User: The target is a DUF2958 domain-containing protein from Acidithiobacillus caldus.

Target sequence: MEQIISIRKAIAKIRFLPLSKGQAQTLSALCKGEEGEFFRKKIAEIHEIWRGMPCTYETDGEGLNAVAYLHYTLNAWDWYITERDADPDGLGQQQAFGLVCGFERELGYISLEEITAAGAELDLNWDPKPLREIPAKF

Starting minibinder: PRRRDERRSSSKFDRLRRVVREVFRRMSSDEREEVIRIIRELIDVNPDNPRIQQALVFILIVVAAL

Computed backbone of the complex, before any changes:
């Protein structure tokens, strides 16, 4: 009973999270499989992080002390997310904020819609930590 | 307004992003899908050149969002 309800809740959360289509499909399948309880708990934890993280401007003045709550990757590019968009439901500007590690390390706005459309994947093993604790890649 | 907040400044790469977007904006959706497929293939066949991969991923992001 509770496992069935948890599956439906996990899939609903996957729909609200900014994920690539492929990652969302894979996670939905994993939530139903042999390791389903692990992935459903992981999705619920990430959803709680998403709901509770700062919105646009809320980390003003924090610089590298701001906490990166989410991490996305695409090949050699990394995005460390410190704020979701100004719309409390995340539907407005569709621009998060954080550290962009592409050509160089730069704080800036990040369109999660754009990077996930390109195939960036949410790092499921990320533990929130301040930006200053993220090591430079080379 | 006050001095531009560093966190809300334009990225150093926003001009490049706009140029790339303008170049590919005139393509049809089907043409952009083909470009995306080609860019992904180029990323895959250039595993030993991280600067090429950085640039191709940048272009991929801009084109995929159009």
């Amino acid at each position: 009973m509770e496992q069935i309800i948890s599956i439906r809740k996990a899939i609903a959360k996957i729909r609200f999270l900014p994920l690539s289509k492929g990652q969302a499909q894979t996670l939905s399948a994993l939530c139903k499989g042999e390791e389903g309880e692990f992935f459903r708990k992981k999705i619920a934890e990430i959803h709680e992080i998403w709901r509770g993280m700062p919105c646009t401007y809320e980390t003003d003045g924090e610089g590298l002390n701001a906490v990166a709550y989410l991490h996305y990757t695409l090949n050699a590019w990394d995005w460390y997310i410190t704020e979701r968009d100004a719309d409390p439901d995340g539907l407005g500007q569709q621009q998060a904020f954080g550290l962009v590690c592409g050509f160089e390390r730069e704080l800036g706005y990040i369109s999660l819609e754009e990077i996930t459309a390109a195939g960036a994947e949410l790092d499921l093993n990320w533990d929130p930590k301040p930006l200053r604790e993220i090591p430079a890649k080379f | 307004p006050r001095r531009r907040d560093e966190r809300r400044s334009s990225s150093k790469f926003d001009r490049l992003r706009r140029v790339v977007r303008e170049v590919f904006r005139r393509m049809s959706s089907d043409e952009r899908e083909e470009v995306i497929r080609i860019i992904r293939e180029l990323i895959d066949v250039n595993p030993d050149n991280p600067r090429i991969q950085q640039a191709l991923v940048f272009i991929l992001i801009v084109v995929a969002a159009l």

Every effect on binding here, like every structure, comes from computation rather than experiment.

What's the likely effect of changing the binder's serine 11 to phenylalanine and glutamine 54 to valine?

Expert: Likely a loss in binding, so the starting design remains the running best. Loop residue 11 trades a hydrogen bond with target Glu106 for packing on Val100. In helix 3, Val54 packs against the target's Trp77, Gly102, Phe103 and Phe138, but loses glutamine's hydrogen bond to the Gly102 backbone. The added packing may not repay the lost polar contacts.

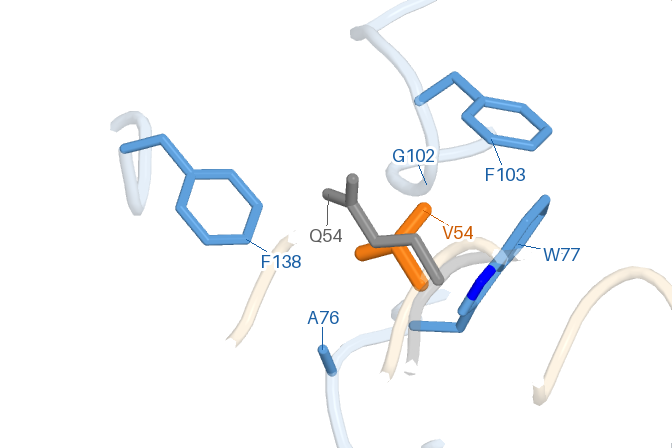
Glutamine 54 to valine near target Trp77, Gly102 and Phe103, with the old side chain gray, the new one orange and target residues blue. Throughout, dashed lines are the polar contacts of just the one model drawn; a bond that most other predictions lack is treated as absent in the text.

User: Do arginine 7 to leucine, glutamine 54 to glutamate and leucine 60 to proline render the binder less effective?

Expert: Yes, far less effective by prediction, and all are dropped. The complex can't be modelled reliably, so the new contacts are unknown. Leucine cannot keep loop residue Arg7's salt bridge to target Asp60, glutamate cannot donate Gln54's side-chain hydrogen bond, and proline may disrupt helix 3. Any of these could be responsible.

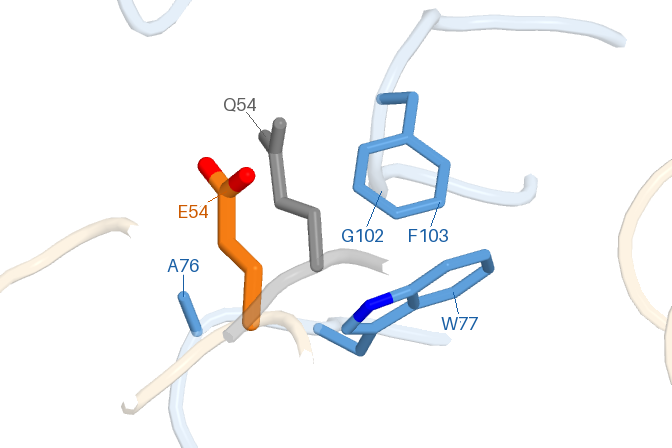
Glutamine 54 to glutamate, with target Trp77, Gly102 and Phe103.

User: Predict the direction in which alanine 55 to leucine and leucine 60 to phenylalanine shift affinity.

Expert: Sharply downward; affinity likely drops, and neither is kept. Both original residues sit in helix 3 and only graze the target, Ala55 at Phe103 and Leu60 at Leu74 and Ala118. Larger side chains might disturb the helix's fit, but no dependable binding arrangement emerges to show it.

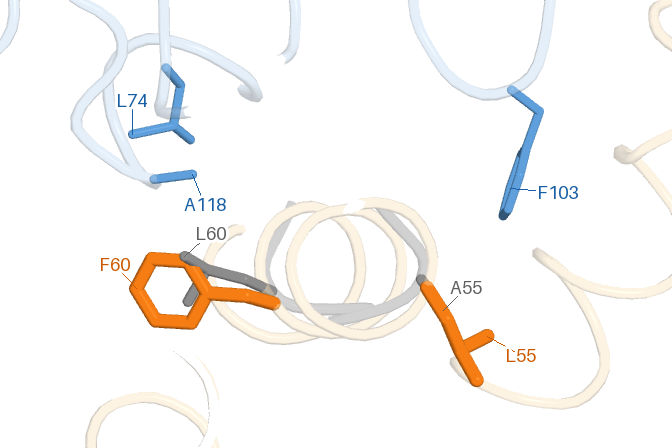
Alanine 55 to leucine and leucine 60 to phenylalanine, with target Leu74, Phe103 and Ala118.

User: What's the verdict on phenylalanine 13 to tyrosine with alanine 55 to isoleucine?

Expert: Favourable: predicted binding improves, and this variant becomes the running best. In helix 1, Tyr13 preserves the packing on target Phe103 and Glu104 and adds a hydrogen bond to Glu104. Ile55, like alanine, only brushes Phe103. An aromatic ring with a polar tip plausibly suits this mixed surface, though either substitution could contribute.

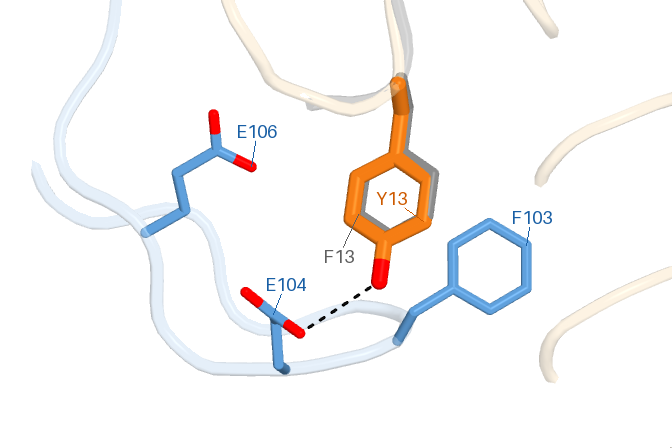
Phenylalanine 13 to tyrosine, with target Phe103, Glu104 and Glu106.

User: Briefly: arginine 3 to lysine plus leucine 60 to phenylalanine, and binding?

Expert: The pair is predicted to impair it and is discarded. Loop residue 3 loses its packing on target Leu91. Phe60 now rests on target Ala118, but the binder's Arg40 loses its hydrogen bond to that residue's backbone. Both variants with Phe60 fare poorly, hinting that the ring is awkward here, though neither tests it alone.

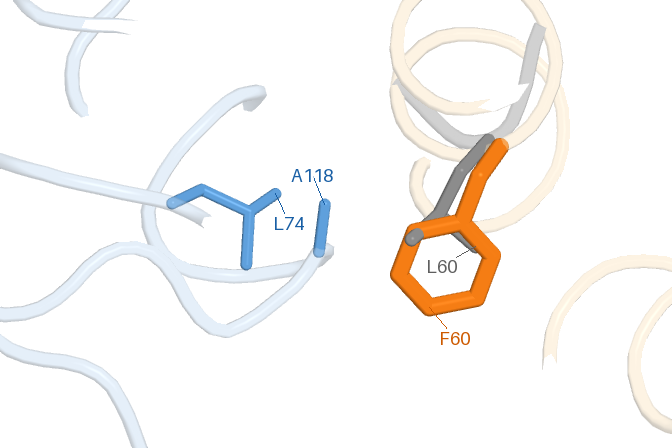
Leucine 60 to phenylalanine, with target Leu74 and Ala118.

User: What's the likely effect of leucine 16 to arginine and isoleucine 61 to valine?

Expert: Likely a gain in binding, and both join the running best. In helix 1, Leu16 hardly reached target Phe103, whereas Arg16 lies against it and forms a salt bridge with Glu104, a good match for a long, positively charged side chain. In helix 3, the smaller Val61 keeps target Trp79 and Ala118 and also meets Glu114 and Ile115.

Binder Tyr13 shifts from Phe103 to the target's Trp77 and Val100, and hydrogen-bonds to Trp79. The binder's Ser11 loses its hydrogen bond to Glu106, and Lys12 its salt bridge to Glu104. The benefit may come from this whole rearrangement.

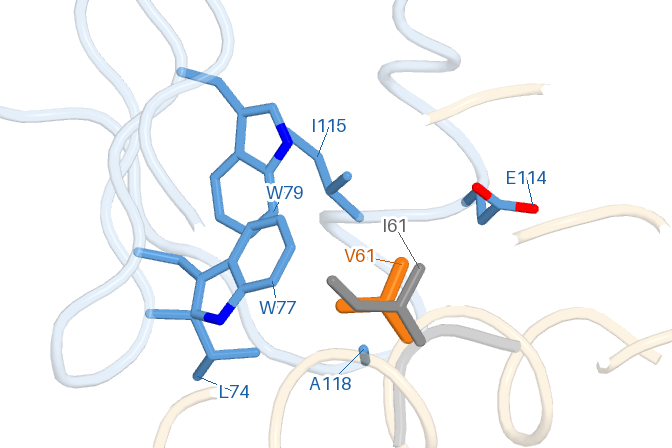
Isoleucine 61 to valine, with target Trp79, Glu114, Ile115 and Ala118.

User: Do arginine 8 to methionine and valine 61 to phenylalanine make the binder less effective?

Expert: Yes, the prediction is weaker binding, so the running best stands. Loop residue Arg8 packed on the target's Tyr57, Phe97 and Tyr109, hydrogen-bonded to Tyr109 and formed salt bridges with Asp60 and Glu83. Uncharged methionine keeps only the Tyr109 packing, though binder Arg7 partly fills in. Phe61 gains target Leu74 and Trp77 but loses Ala118. Dismantling the arginine's network is a plausible cause, as is the ring's bulk.

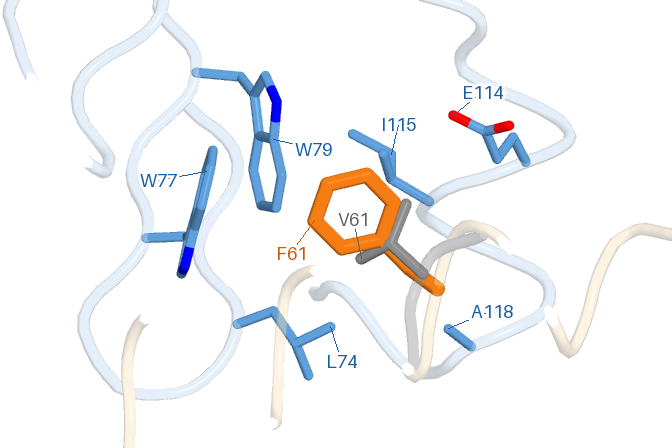
Valine 61 to phenylalanine, with target Leu74, Trp77, Trp79 and Ala118.

User: Which way do isoleucine 36 to leucine, isoleucine 43 to leucine and valine 57 to threonine shift affinity?

Expert: Upward; affinity likely rises, and all three are carried forward. Thr57 in helix 3 keeps valine's packing on target Leu74, Asn75 and Trp77, while adding a hydrogen bond to Asn75. Offering a hydroxyl in a similar shape may be the advantage, but it isn't tested alone. In helix 2, residue 36 stays clear of the target and residue 43 still just skims Asn75. Binder Glu6 also settles against target Tyr57.

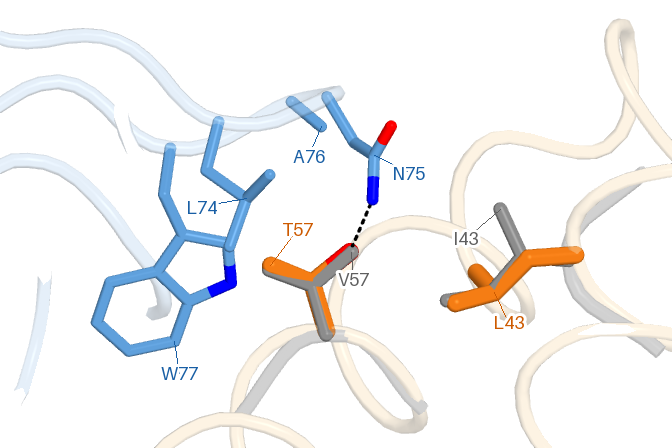
Valine 57 to threonine and isoleucine 43 to leucine, with target Leu74, Asn75 and Trp77.

User: What's the verdict on isoleucine 55 to methionine with leucine 60 to glutamate?

Expert: Unfavourable, with weaker predicted binding; neither stays. Ile55 has come to pack on target Phe103, which methionine scarcely touches. Glu60 brings a charge near target Asn75 and Ala118 without forming a salt bridge. The binder's Gln54 and Thr57 also lose packing on Gly102 and Asn75, respectively, suggesting that helix 3 sits less snugly.

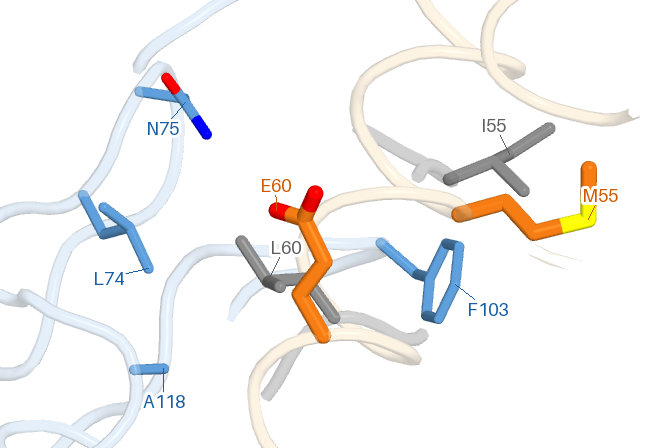
Isoleucine 55 to methionine and leucine 60 to glutamate, with target Asn75, Phe103 and Ala118.

User: Briefly: aspartate 14 to asparagine plus arginine 51 to methionine?

Expert: No appreciable effect is predicted, so the running best is unchanged. In helix 1, Asn14 gains a hydrogen bond to the backbone of target Tyr109, where aspartate had no lasting contact. Residue 51 in helix 3 stays off the target. In the binder's opening loop, Arg4 pairs with target Asp60, and Asp5 replaces Glu6 at target Tyr57. The contacts don't explain why these additions bring no gain.

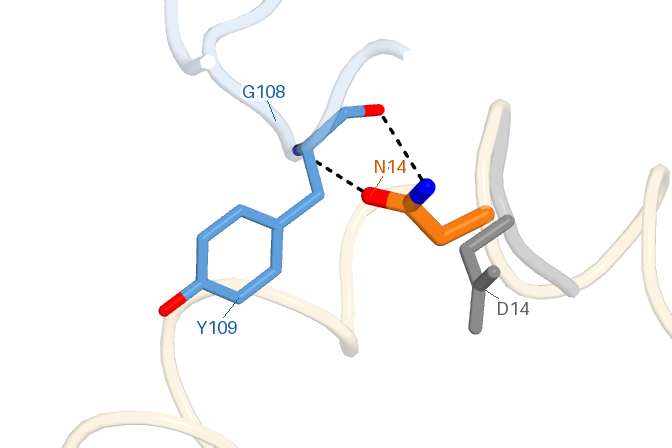
Aspartate 14 to asparagine, with target Gly108 and Tyr109.

User: What's the likely effect of aspartate 14 to asparagine with valine 62 to isoleucine?

Expert: Likely no real change in binding, and neither is adopted. Asn14 makes the same hydrogen bond to target Tyr109, and the binder's loop rearranges similarly. In helix 3, Val62 had no stable contact and the longer Ile62 only just reaches target Glu114, probably too lightly to matter.

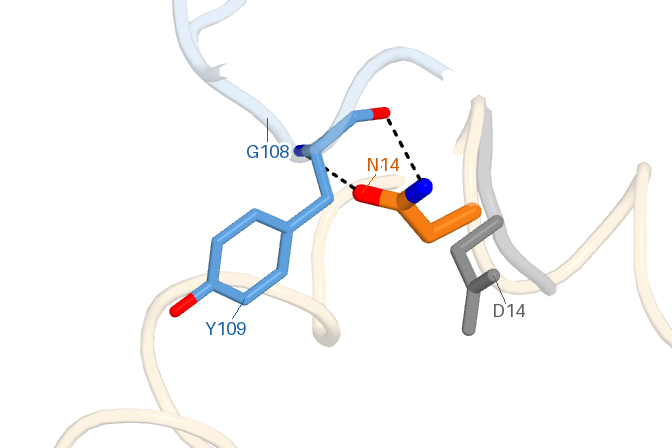
Aspartate 14 to asparagine beside target Gly108 and Tyr109.

User: Do valine 61 to leucine and alanine 65 to valine render the binder less effective?

Expert: Yes, less effective in the model, so both are dropped. Leu61 retains target Trp79 and Glu114 but loses Ile115 and Ala118. At the end of helix 3, Val65 packs on Glu114 as alanine did. Every variant with isoleucine, phenylalanine or leucine at 61 trails its valine counterpart, suggesting a compact residue fits best, although each comparison includes another substitution.

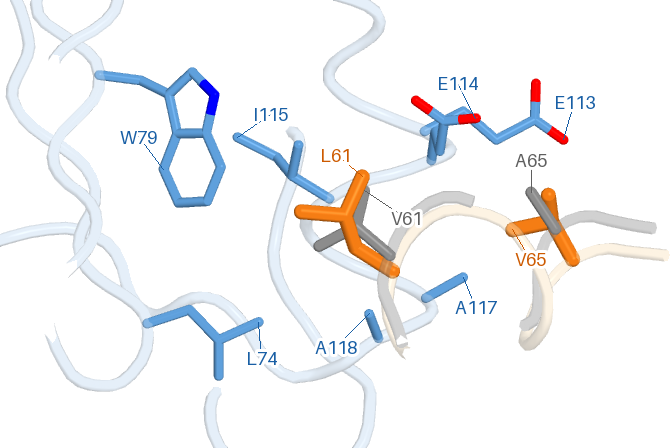
Valine 61 to leucine and alanine 65 to valine, with target Trp79, Glu114, Ile115 and Ala118.

User: Predict how glutamate 6 to glycine, leucine 43 to glycine and isoleucine 55 to valine shift affinity.

Expert: Downward; affinity likely drops, and the running best holds. Gly6 loses the packing on target Tyr57, and Gly43 the faint contact with Asn75. Val55 still rests on target Phe103, but binder Thr57 stops packing on Asn75. Variants that tie also lose the Glu6 contact, so better suspects are a loosening of helix 2 by glycine or the shorter side chain at 55.

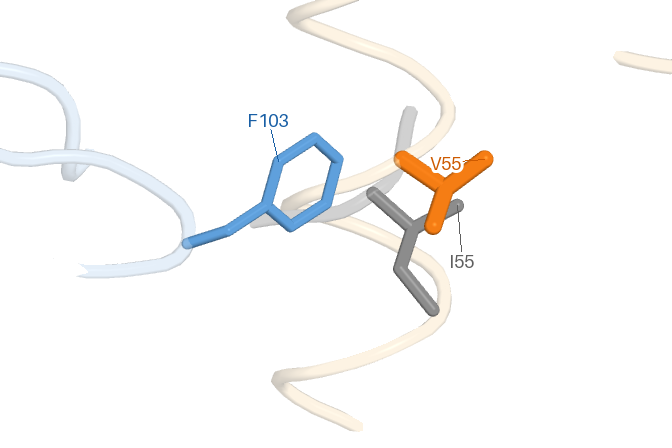
Isoleucine 55 to valine, with target Phe103.

User: What's the verdict on lysine 12 to arginine with valine 19 to alanine?

Expert: Neutral. Predicted binding is about the same, and neither is kept. Both lie in helix 1. Arg12 retains the backbone hydrogen bond to target Glu106 and adds a salt bridge to Glu104, while residue 19 has no persistent target contact either way. Binder Arg16 already pairs with Glu104, so another positive partner may add little.

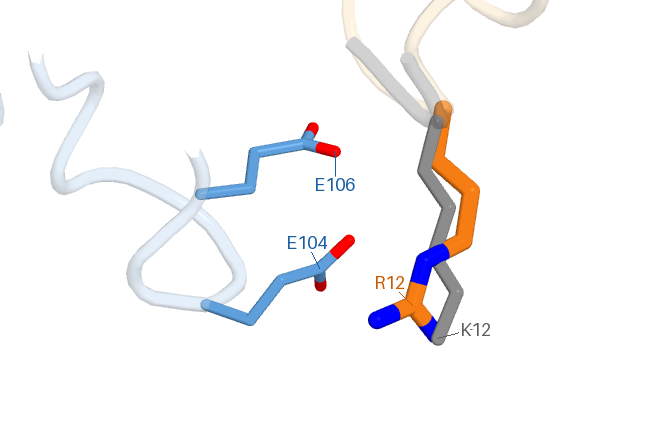
Lysine 12 to arginine, with target Glu104 and Glu106.

User: Briefly: serine 11 to leucine plus glutamine 53 to threonine?

Expert: They are expected to impair binding and are set aside. Leu11 packs along the target strand at Leu107, Gly108 and Tyr109, which serine only skirted, but binder Lys12 loses its backbone hydrogen bond to Glu106. In helix 3, Thr53 loses light contacts with target Ala76 and Trp77. As with phenylalanine, a large hydrophobic residue at 11 coincides with a lost hydrogen bond to Glu106, which may outweigh the packing.

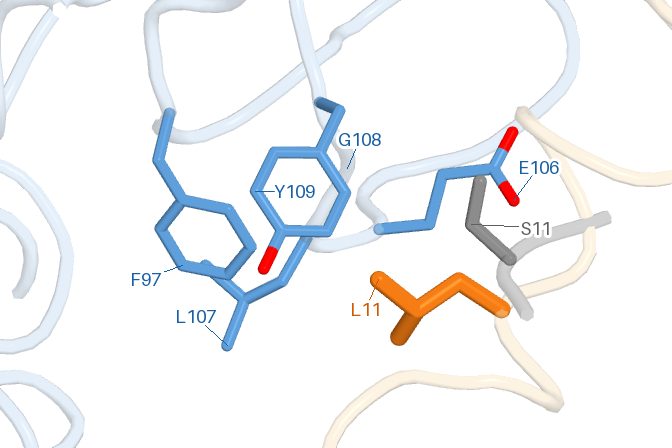
Serine 11 to leucine, with target Glu106, Leu107, Gly108 and Tyr109.

User: What's the likely effect of aspartate 14 to asparagine, isoleucine 39 to valine and glutamine 54 to lysine?

Expert: Likely no real change in binding, leaving the running best in place. Asn14 again bonds to target Tyr109, and residue 39 in helix 2 stays away from the target. Lys54 preserves glutamine's hydrogen bonds to Trp77 and Gly102 and its packing, while also meeting Ala76. Unlike valine or glutamate, lysine can donate a side-chain hydrogen bond, which may be why it is tolerated.

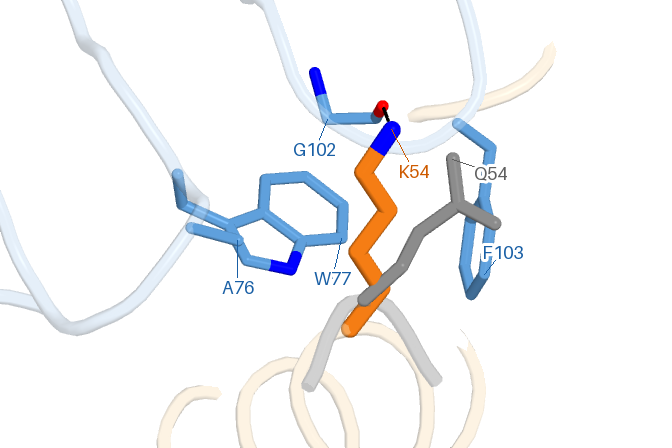
Glutamine 54 to lysine, with target Ala76, Trp77, Gly102 and Phe103.

User: Which design is best overall?

Expert: The one carrying Tyr13, Arg16, Leu36, Leu43, Ile55, Thr57 and Val61. It is predicted to bind far better than the starting design, with a confidently modelled interface.

Final sequence: PRRRDERRSSSKYDRRRRVVREVFRRMSSDEREEVLRIIRELLDVNPDNPRIQQILTFILVVVAAL

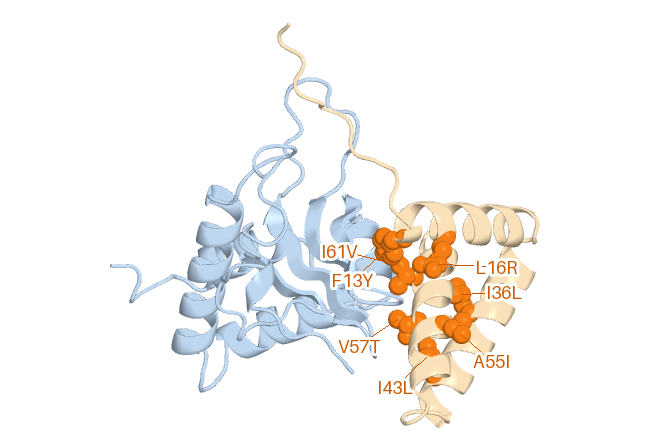
The final complex, with the target pale blue, the binder pale orange and side chains that differ from the start as orange spheres.

User: What does this target want from a binder?

Expert: The predictions favour a closely fitted helix 3, though no substitution is tested alone. They point to a long hydrogen-bond donor at 54 for the backbone of target Gly102, Ile55 and Phe58 against target Phe103, and Thr57 bonding to target Asn75. Compact Val61 suits the target's Trp79, Glu114, Ile115 and Ala118, with Ala64 and Ala65 alongside.

Elsewhere, they favour the binder's Tyr13 against target Trp77, Trp79 and Val100, and residue 12's backbone bonded to target Glu106. Arginines match the acidic sites: Arg8 for Asp60 and Glu83, Arg16 for Glu104 and Arg17 for Glu114.

They argue against removing Arg8, large hydrophobic residues at 11, valine or glutamate at 54, extra bulk at 61 and glycine at 43. Proline, phenylalanine and glutamate at 60 likewise appear only in variants predicted to bind more weakly.